Interviewer: What chemical problem does this site on Repressor protein C, from Enterobacterales, pose for a binder?

Designer: Its helices expose leucine, isoleucine and methionine, bordered by polar and charged groups. A binder has to cover that greasy surface without leaving the polar groups buried and unpaired. Every structure and outcome here comes from computational prediction, with nothing measured in a lab.

Interviewer: The target sequence, possibly one domain of the protein, is: MNMSQKIRAIRKAEGLTQIKFCELTNIPLGTLKNYEGDHSSPGLSTILQITNHPKFEKYTLWLMTDKTAPESGQISPTLSPDGAEHKMSHHLGRKTG

The starting binder, a nanobody, is: EVQLVESGGGLVKPGGSLRLSCAASGRTFSDYIMAWFRQAPGKEREFVSAISSDGDTGYADSVKGRFTISRDNAKNSLYLQMNSLRAEDTAVYYCAAFRLRSRSSPRKNTVYWGQGTLVTVSS

Predicted structure:
């Protein structure tokens, strides 16, 4: 997954439109559309606008390394929808009643 | 605070190899995601590679299989082994340290940068 694909995944996992994502991150809308259409690659300023934002900083490790550390609050977007109840497997005891 | 100093840049022919080093000063080197970025003339700095405090690595697609990031926490040093170099790898390479916000006492975002070291790949 390239950087543009990762940024789109973050936006979608947070349930945001392109307009709303741009409002939160101060990324110009045309710039985001170019990234998500694979017309250009995100530069440093775009990466920092995401990693420095309180809503999205939890994706920083994944954005940089493709890895997660849920115990440290670092997750991936593919885990965000499934991880909405991130304590449901606290001892792998979800099938024991 | 972290201070970062890169070294190892130079002129190399296509297909050649170069090893960049980044010496860090500071008490918390092991607490950072360490990364390499690069900037070609007229372009914004772009991500090259990163290594987490636990040693997990990530690479830009353009460098996968050719570059290897590593760190030595005992020496407070970050390295980038660059093999099979190409003309498009010509850039100033920057070392960066990213401190992630922790649990209940987040610090303001902190990314520390080195001064950069020039890599020129040319015949």
């Amino acid at each position: 997954m390239n950087m543009s694909q990762k940024i789109r995944a973050i936006r979608k996992a947070e349930g945001l439109t392109q307009i709303k994502f741009c409002e939160l991150t101060n990324i110009p809308l045309g710039t985001l559309k170019n990234y998500e259409g694979d017309h250009s690659s995100p530069g440093l300023s775009t990466i920092l606008q995401i990693t420095n934002h309180p809503k999205f900083e939890k994706y920083t490790l994944w954005l940089m390394t493709d890895k997660t550390a849920p115990e440290s609050g670092q997750i991936s977007p593919t885990l965000s929808p499934d991880g909405a109840e991130h304590k449901m497997s606290h001892h792998l005891g979800r099938k024991t009643g | 605070e972290v201070q970062l100093v890169e070294s190892g840049g130079g002129l190399v022919k296509p297909g050649g190899s170069l090893r960049l080093s980044c010496a860090a000063s500071g008490r918390t080197f092991s607490d950072y995601i360490m990364a390499w970025f690069r900037q070609a003339p007229g372009k914004e700095r772009e991500f090259v590679s990163a290594i987490s405090s636990d040693g997990d690595t990530g690479y830009a697609d353009s460098v996968k299989g050719r570059f290897t990031i590593s760190r030595d926490n005992a020496k407070n040093s970050l390295y980038l082994q660059m093999n099979s170099l190409r003309a498009e790898d010509t850039a100033v390479y920057y070392c960066a340290a990213f401190r992630l916000r922790s649990r209940s006492s987040p610090r303001k975002n902190t990314v520390y940068w080195g001064q950069g070291t020039l890599v020129t790949v040319s015949s």

How do they meet?

Designer: Numbering runs sequentially along each chain, not by an antibody scheme. In the binder's framework, Phe37, Arg45 and Trp113 gather around target Leu44, and Glu44 hydrogen bonds to target Ser45. Binder Phe47, Ala50 and Phe98 surround target Met64. Elsewhere in the binding loops, or CDRs, Ile33 meets target Leu61 and Arg101 pairs with target Glu57. Each round changes the parent, meaning the best binder so far.

Interviewer: What verdict would you give Ala50 to Gln in CDR2, together with Arg101 to Phe in CDR3?

Designer: Unfavourable; predicted binding goes down, and the parent stays. Ala50 rests against target Met64, and Arg101 forms a salt bridge with target Glu57. The variant cannot be placed reliably, so its contacts are unknown. Glutamine may crowd the methionine, and phenylalanine cannot pair with a charge, but neither change can be blamed alone.

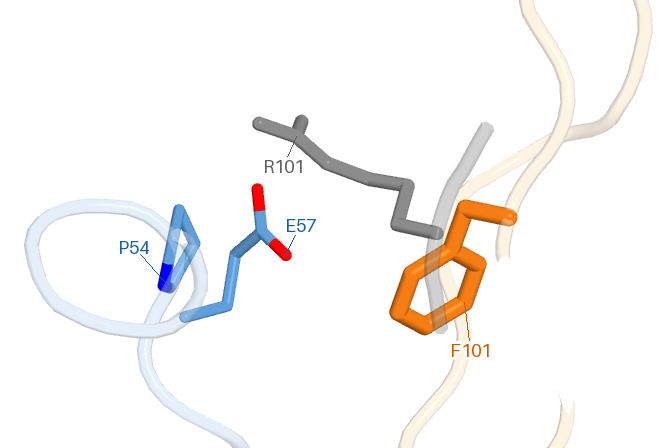
Arg101 to Phe, overlaid on the parent's pose near target Pro54 and Glu57, with the old side chain gray, the new one orange and target residues blue. In every panel, a dashed line is a polar contact in that particular model; some don't hold up in repeat predictions, and the text doesn't count them.

Interviewer: True or false: Phe98 to Ile, in CDR3, would cost some binding.

Designer: True, binding is predicted to fall. The ring lies against target Leu48 and Met64, while the isoleucine variant has no dependable arrangement. Both side chains are hydrophobic, so the ring's reach and flat shape probably matter. Phe98 stays.

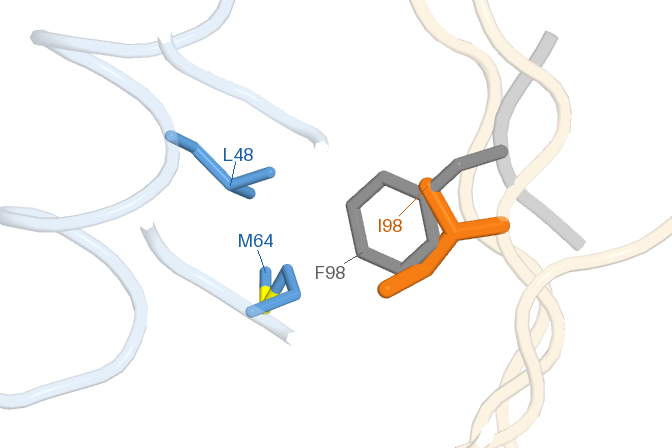
Phe98 to Ile, with target Leu48 and Met64.

Interviewer: How should Leu100 to Thr, also in CDR3, rank against the parent?

Designer: Level with it in predicted binding, so the parent stands. Threonine meets target Thr60 and Gln74 as leucine does, suggesting that this partly polar spot accepts either. Binder Arg101 loses its salt bridge to target Glu57 without evident cost.

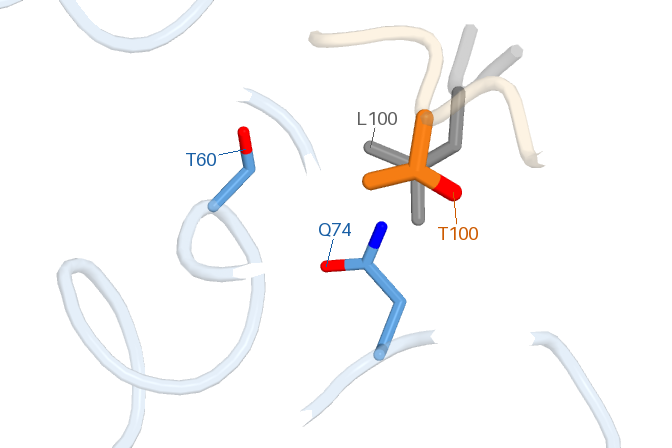
Leu100 to Thr, with target Thr60 and Gln74.

Interviewer: Does Gly58 to Asn in CDR2, combined with Arg107 to Gly in CDR3, outperform the parent?

Designer: Yes, it is predicted to, and both changes carry forward. Gly58 only grazes target Met64 and Thr65. Asparagine settles against both and hydrogen bonds to the target backbone at Leu63 and Met64. Binder Phe37 also gains contact with target Met64, and binder Ser52 with target Thr65. Position 107 makes no lasting contact before or after. An amide satisfying exposed backbone is a plausible explanation, though this round cannot separate the two changes.

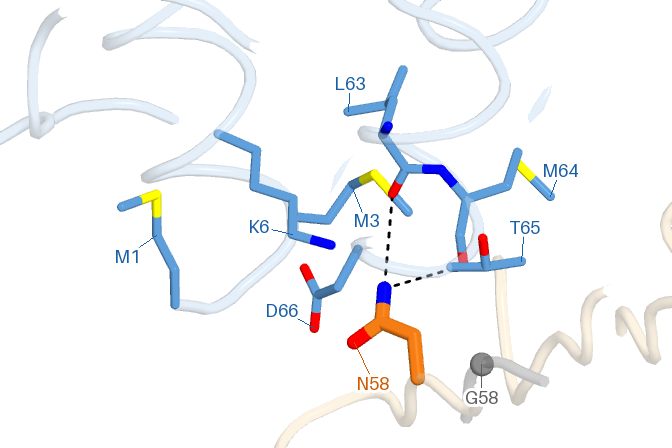
Gly58 to Asn, with target residues including Leu63, Met64 and Thr65.

Interviewer: On this new parent, how would you describe the impact of Phe98 to Ile?

Designer: Negative, most likely, with a large predicted loss. Here the ring sits against target Met64, and replacing it again leaves the complex uncertain. The same direction on two parents strengthens the inference that a shorter, branched side chain cannot fill the ring's place. Phe98 is kept.

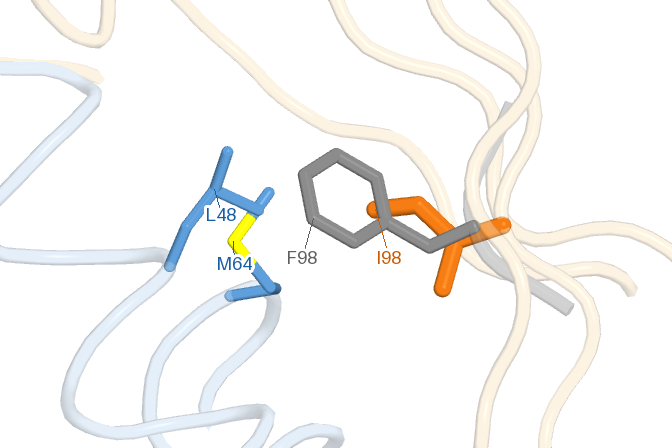
Phe98 to Ile in the new parent, with target Leu48 and Met64.

Interviewer: What is your verdict on Ala50 to Val, in CDR2?

Designer: Unfavourable; predicted binding drops sharply, so alanine stays. Its methyl group touches target Met64, whereas the valine variant finds no convincing fit. There is probably little spare room beside the methionine, even for a hydrophobic group. That also agrees with the earlier round containing glutamine.

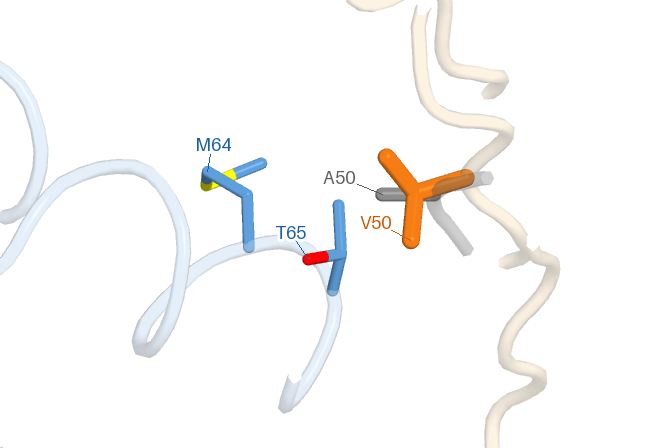
Ala50 to Val, with target Met64 and Thr65.

Interviewer: True or false: Lys108 to Arg, in CDR3, would weaken binding.

Designer: False; it gains a great deal of predicted binding and becomes the parent. Lysine only brushes target Asn52, and arginine, also positively charged, has no consistent partner on the target. The contacts do not explain this gain.

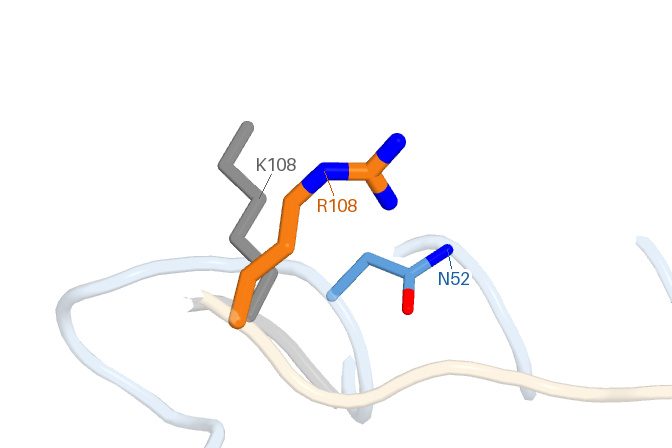
Lys108 to Arg, with target Asn52.

Interviewer: Where does Asp56 to Gly, in CDR2, rank against that parent?

Designer: Above it in predicted binding, and glycine carries forward. Aspartate lies against target Lys67 and forms a salt bridge with it, while glycine scarcely reaches target Thr65 and Lys67. Binder Asn58 also loses its hydrogen bond to the backbone of target Met64. The design therefore improves while shedding contacts. Perhaps a charged group here costs more in lost contact with water than it earns by pairing.

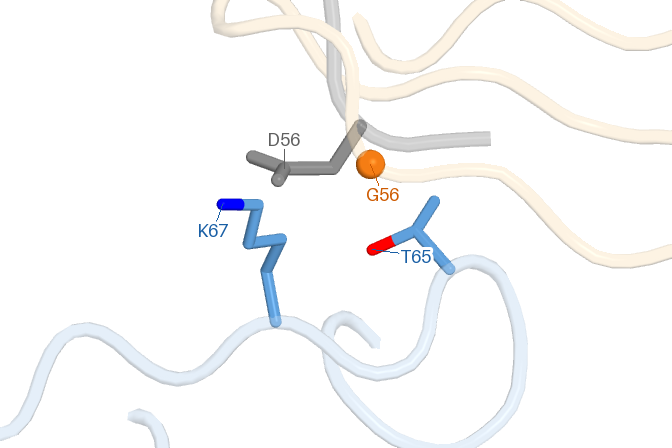
Asp56 to Gly, with target Thr65 and Lys67.

Interviewer: Does changing its neighbour, Thr57 to Ser, beat the parent?

Designer: No, they are predicted to perform alike, and threonine stays. Either residue only skims target Thr65 and Asp66, so the methyl group that distinguishes them seems to do little at the interface.

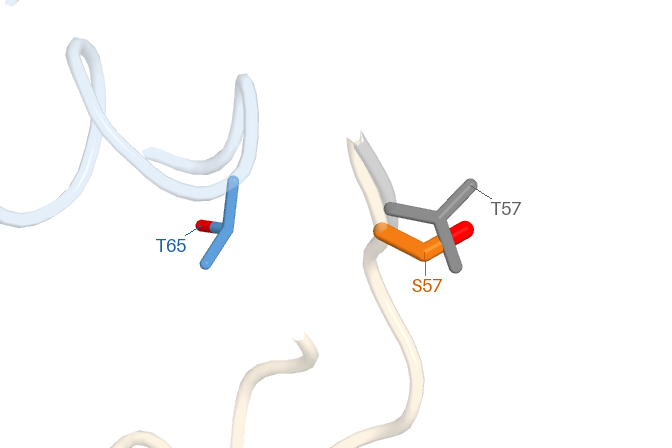
Thr57 to Ser, with target Thr65.

Interviewer: What impact would Gly56 to Glu have?

Designer: Most likely negative; modelled binding falls, and glycine remains. Glutamate reaches across to lie against target Lys67, which glycine hardly meets, and binder Asn58 regains its bond to the backbone of target Met64. Even so, both acidic residues now rank below glycine. A nearby lysine apparently does not make this a good place for negative charge.

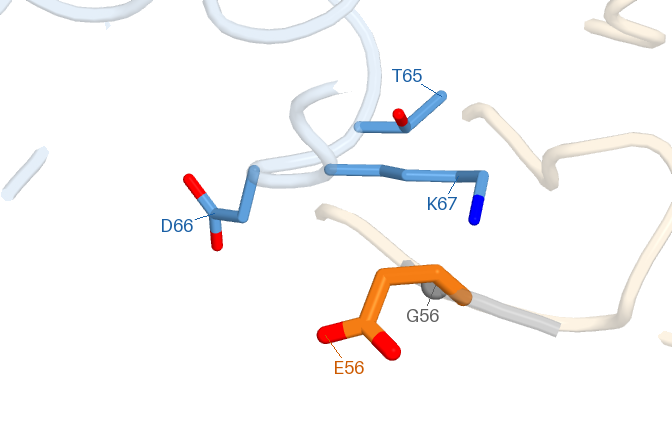
Gly56 to Glu, with target Thr65, Asp66 and Lys67.

Interviewer: What verdict does Arg103 to Pro, in CDR3, get?

Designer: Neutral; predicted binding is flat, and the parent is kept. Arginine makes glancing contact with target Glu71, and proline with target Ser72. Removing a charge and restricting the backbone has little net effect, which suggests a peripheral position.

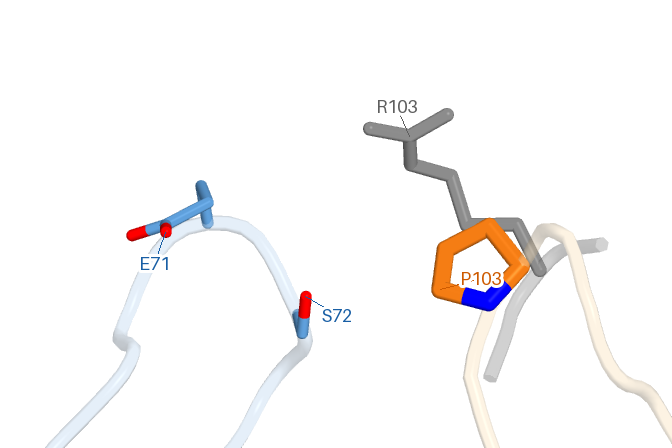
Arg103 to Pro, with target Glu71 and Ser72.

Interviewer: True or false: Ser52 to Arg, in CDR2, would cost the nanobody some binding.

Designer: True, and the predicted loss is large, so serine stays. It sits against target Thr65. Arginine instead stretches to target Leu61 and Lys67 and hydrogen bonds to the backbone of target Thr68. Other contacts appear, including hydrogen bonds from binder Asn58 to the backbone of target Met64 and from binder Asn109 to target Thr60. However, the parent's salt bridge between binder Asp54 and target Lys67 disappears. A long, positive side chain may disturb the loop's close fit by more than its new contacts repay.

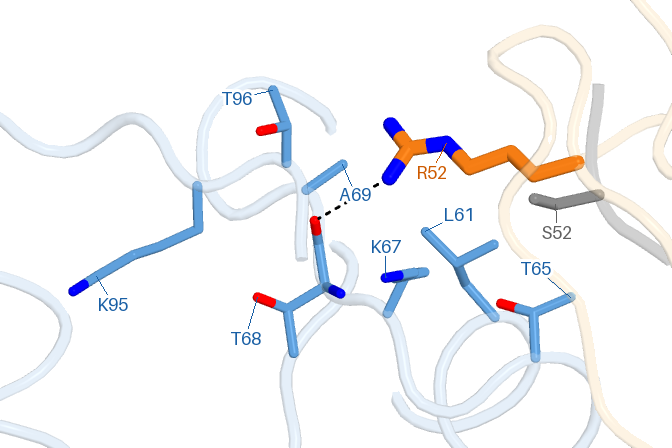
Ser52 to Arg, with target residues including Leu61, Thr65, Lys67 and Thr68.

Interviewer: How should Ser52 to Glu be ranked?

Designer: Far below the parent in predicted binding, so it is dropped. Serine's contact with target Thr65 gives way to a complex too uncertain to interpret. With long residues of either charge faring badly, size looks the likelier problem.

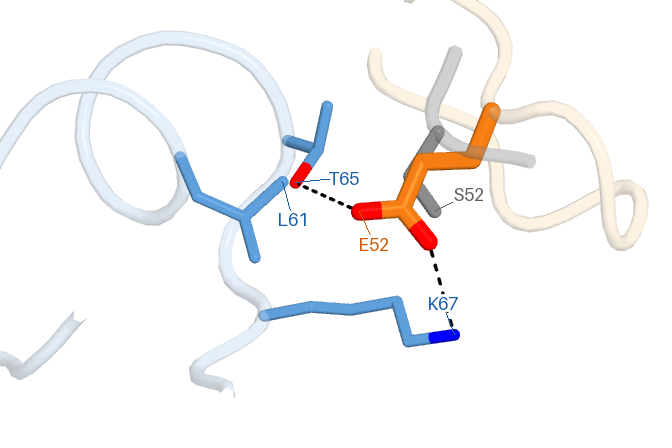
Ser52 to Glu, with target Leu61, Thr65 and Lys67.

Interviewer: Does Gly56 to Ser outperform the parent?

Designer: No, their computed binding is similar, and glycine is retained. Serine likewise only grazes target Thr65 and Lys67, consistent with a preference for small, uncharged residues. Binder Asn58 recovers its bond to the backbone of target Met64, again without an overall benefit.

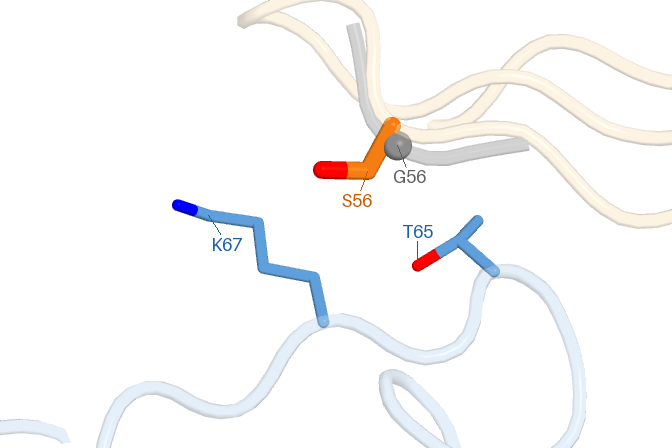
Gly56 to Ser, with target Thr65 and Lys67.

Interviewer: How would you describe the impact of Ser52 to Gly together with Arg101 to Tyr?

Designer: Strongly negative, going by the prediction, so neither is kept. Glycine retains only a trace of serine's contact with target Thr65. Tyrosine trades arginine's salt bridge with target Glu57 for faint contact with that residue and target Gln74. Binder Asp54 also loses its bridge to target Lys67. Glycine may be too small to support CDR2, especially as the Arg101 bridge seems dispensable in the Leu100 to Thr round, but neither change is isolated here.

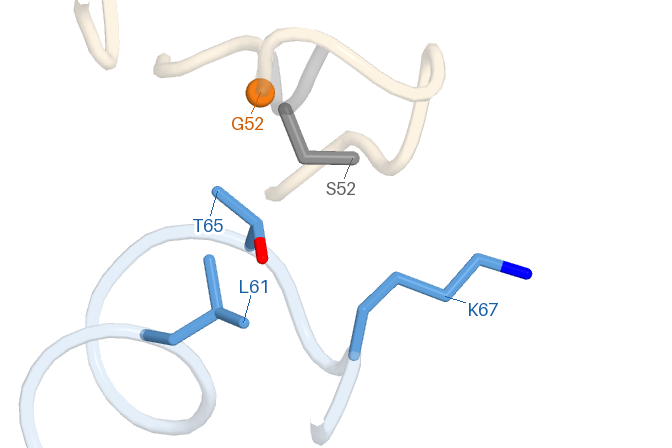
Ser52 to Gly, with target Leu61, Thr65 and Lys67.

Interviewer: What verdict would you give Thr57 to Leu?

Designer: Neutral; expected binding holds steady, and the parent stands. Where threonine only skims the target, leucine's backbone hydrogen bonds to the backbone of target Thr65. Meanwhile binder Asp54 loses its bridge to target Lys67. These effects may cancel, or both may be minor.

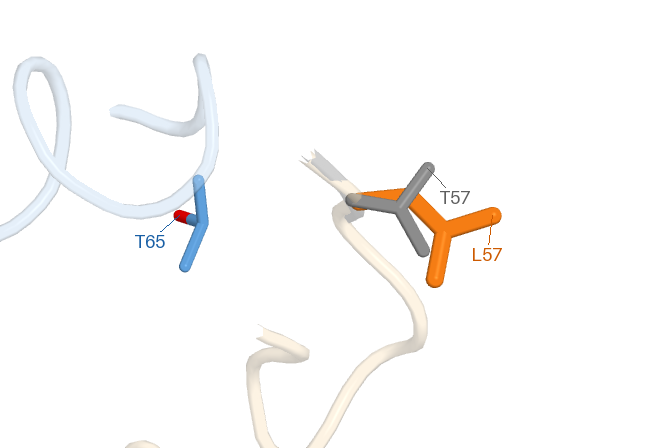
Thr57 to Leu, with target Thr65.

Interviewer: True or false: Asp54 to Glu in CDR2, with Asn109 to Tyr in CDR3, would cost binding.

Designer: True, predicted binding is lost, and neither carries forward. Aspartate pairs with target Lys67, but the longer glutamate finds no stable partner. Asn109 hydrogen bonds to the backbone of target Thr51, while tyrosine bonds to that threonine and lies against it and target Asn52. The missing salt bridge or the added bulk could be responsible, although Thr57 to Leu shows that losing this bridge need not lower the ranking.

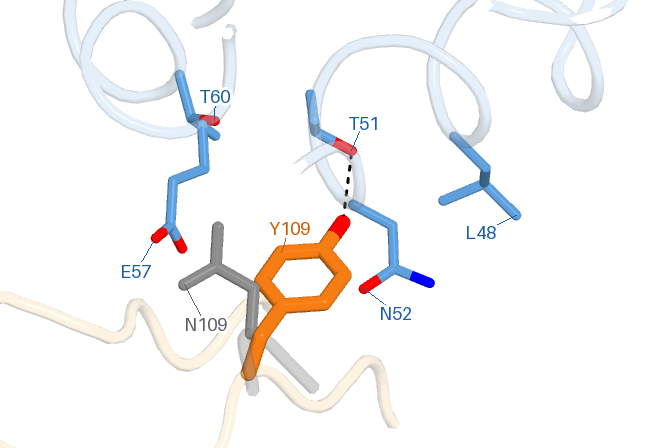
Asn109 to Tyr, with target residues including Thr51 and Asn52.

Interviewer: Which design is best overall?

Designer: The one carrying Asp56 to Gly, Gly58 to Asn, Arg107 to Gly and Lys108 to Arg. Its predicted binding is far better than the starting design's, and its interface is modelled with confidence. Its sequence is: EVQLVESGGGLVKPGGSLRLSCAASGRTFSDYIMAWFRQAPGKEREFVSAISSDGGTNYADSVKGRFTISRDNAKNSLYLQMNSLRAEDTAVYYCAAFRLRSRSSPGRNTVYWGQGTLVTVSS

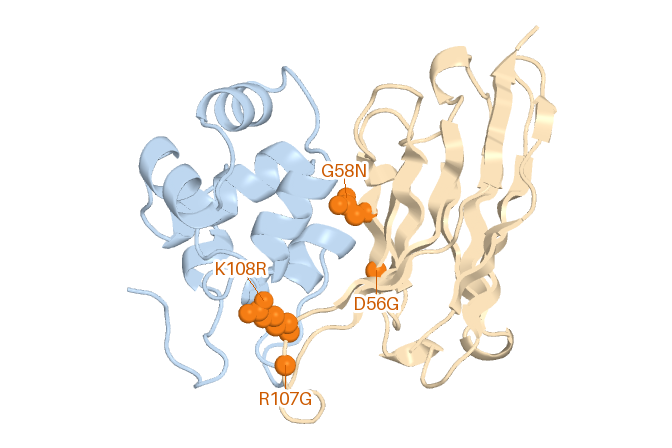
The whole final complex, with the target pale blue, the binder pale orange and side chains that differ from the start as orange spheres.

Interviewer: What does this target want from a binder?

Designer: The predictions favour a closely fitted hydrophobic cover over target Met64, with an aromatic ring at binder position 98 and a tiny side chain at 50. Binder Ile33, Phe37, Phe47 and Trp113 extend the cover across the helices, while binder Glu44 and Arg45 hydrogen bond to the target backbone, though no round tests these residues.

Around target Thr65 and Lys67, they favour serine at binder position 52 and a small, uncharged residue at 56. Asparagine at 58 is supported only together with glycine at 107, and arginine at 108 is strongly favoured for reasons the contacts leave open. Binder Asp54, Arg101 and Asn109 supply polar contacts that are reasonable to keep, although none is changed alone. Binder positions 57, 100 and 103 tolerate the substitutions tried.

The predictions argue against enlarging binder Ala50 or Ser52, replacing the Phe98 ring with isoleucine, or putting an acid at 56. They also warn against judging a change by the contacts it adds, since here a side chain can reach more of the target and still lower predicted binding.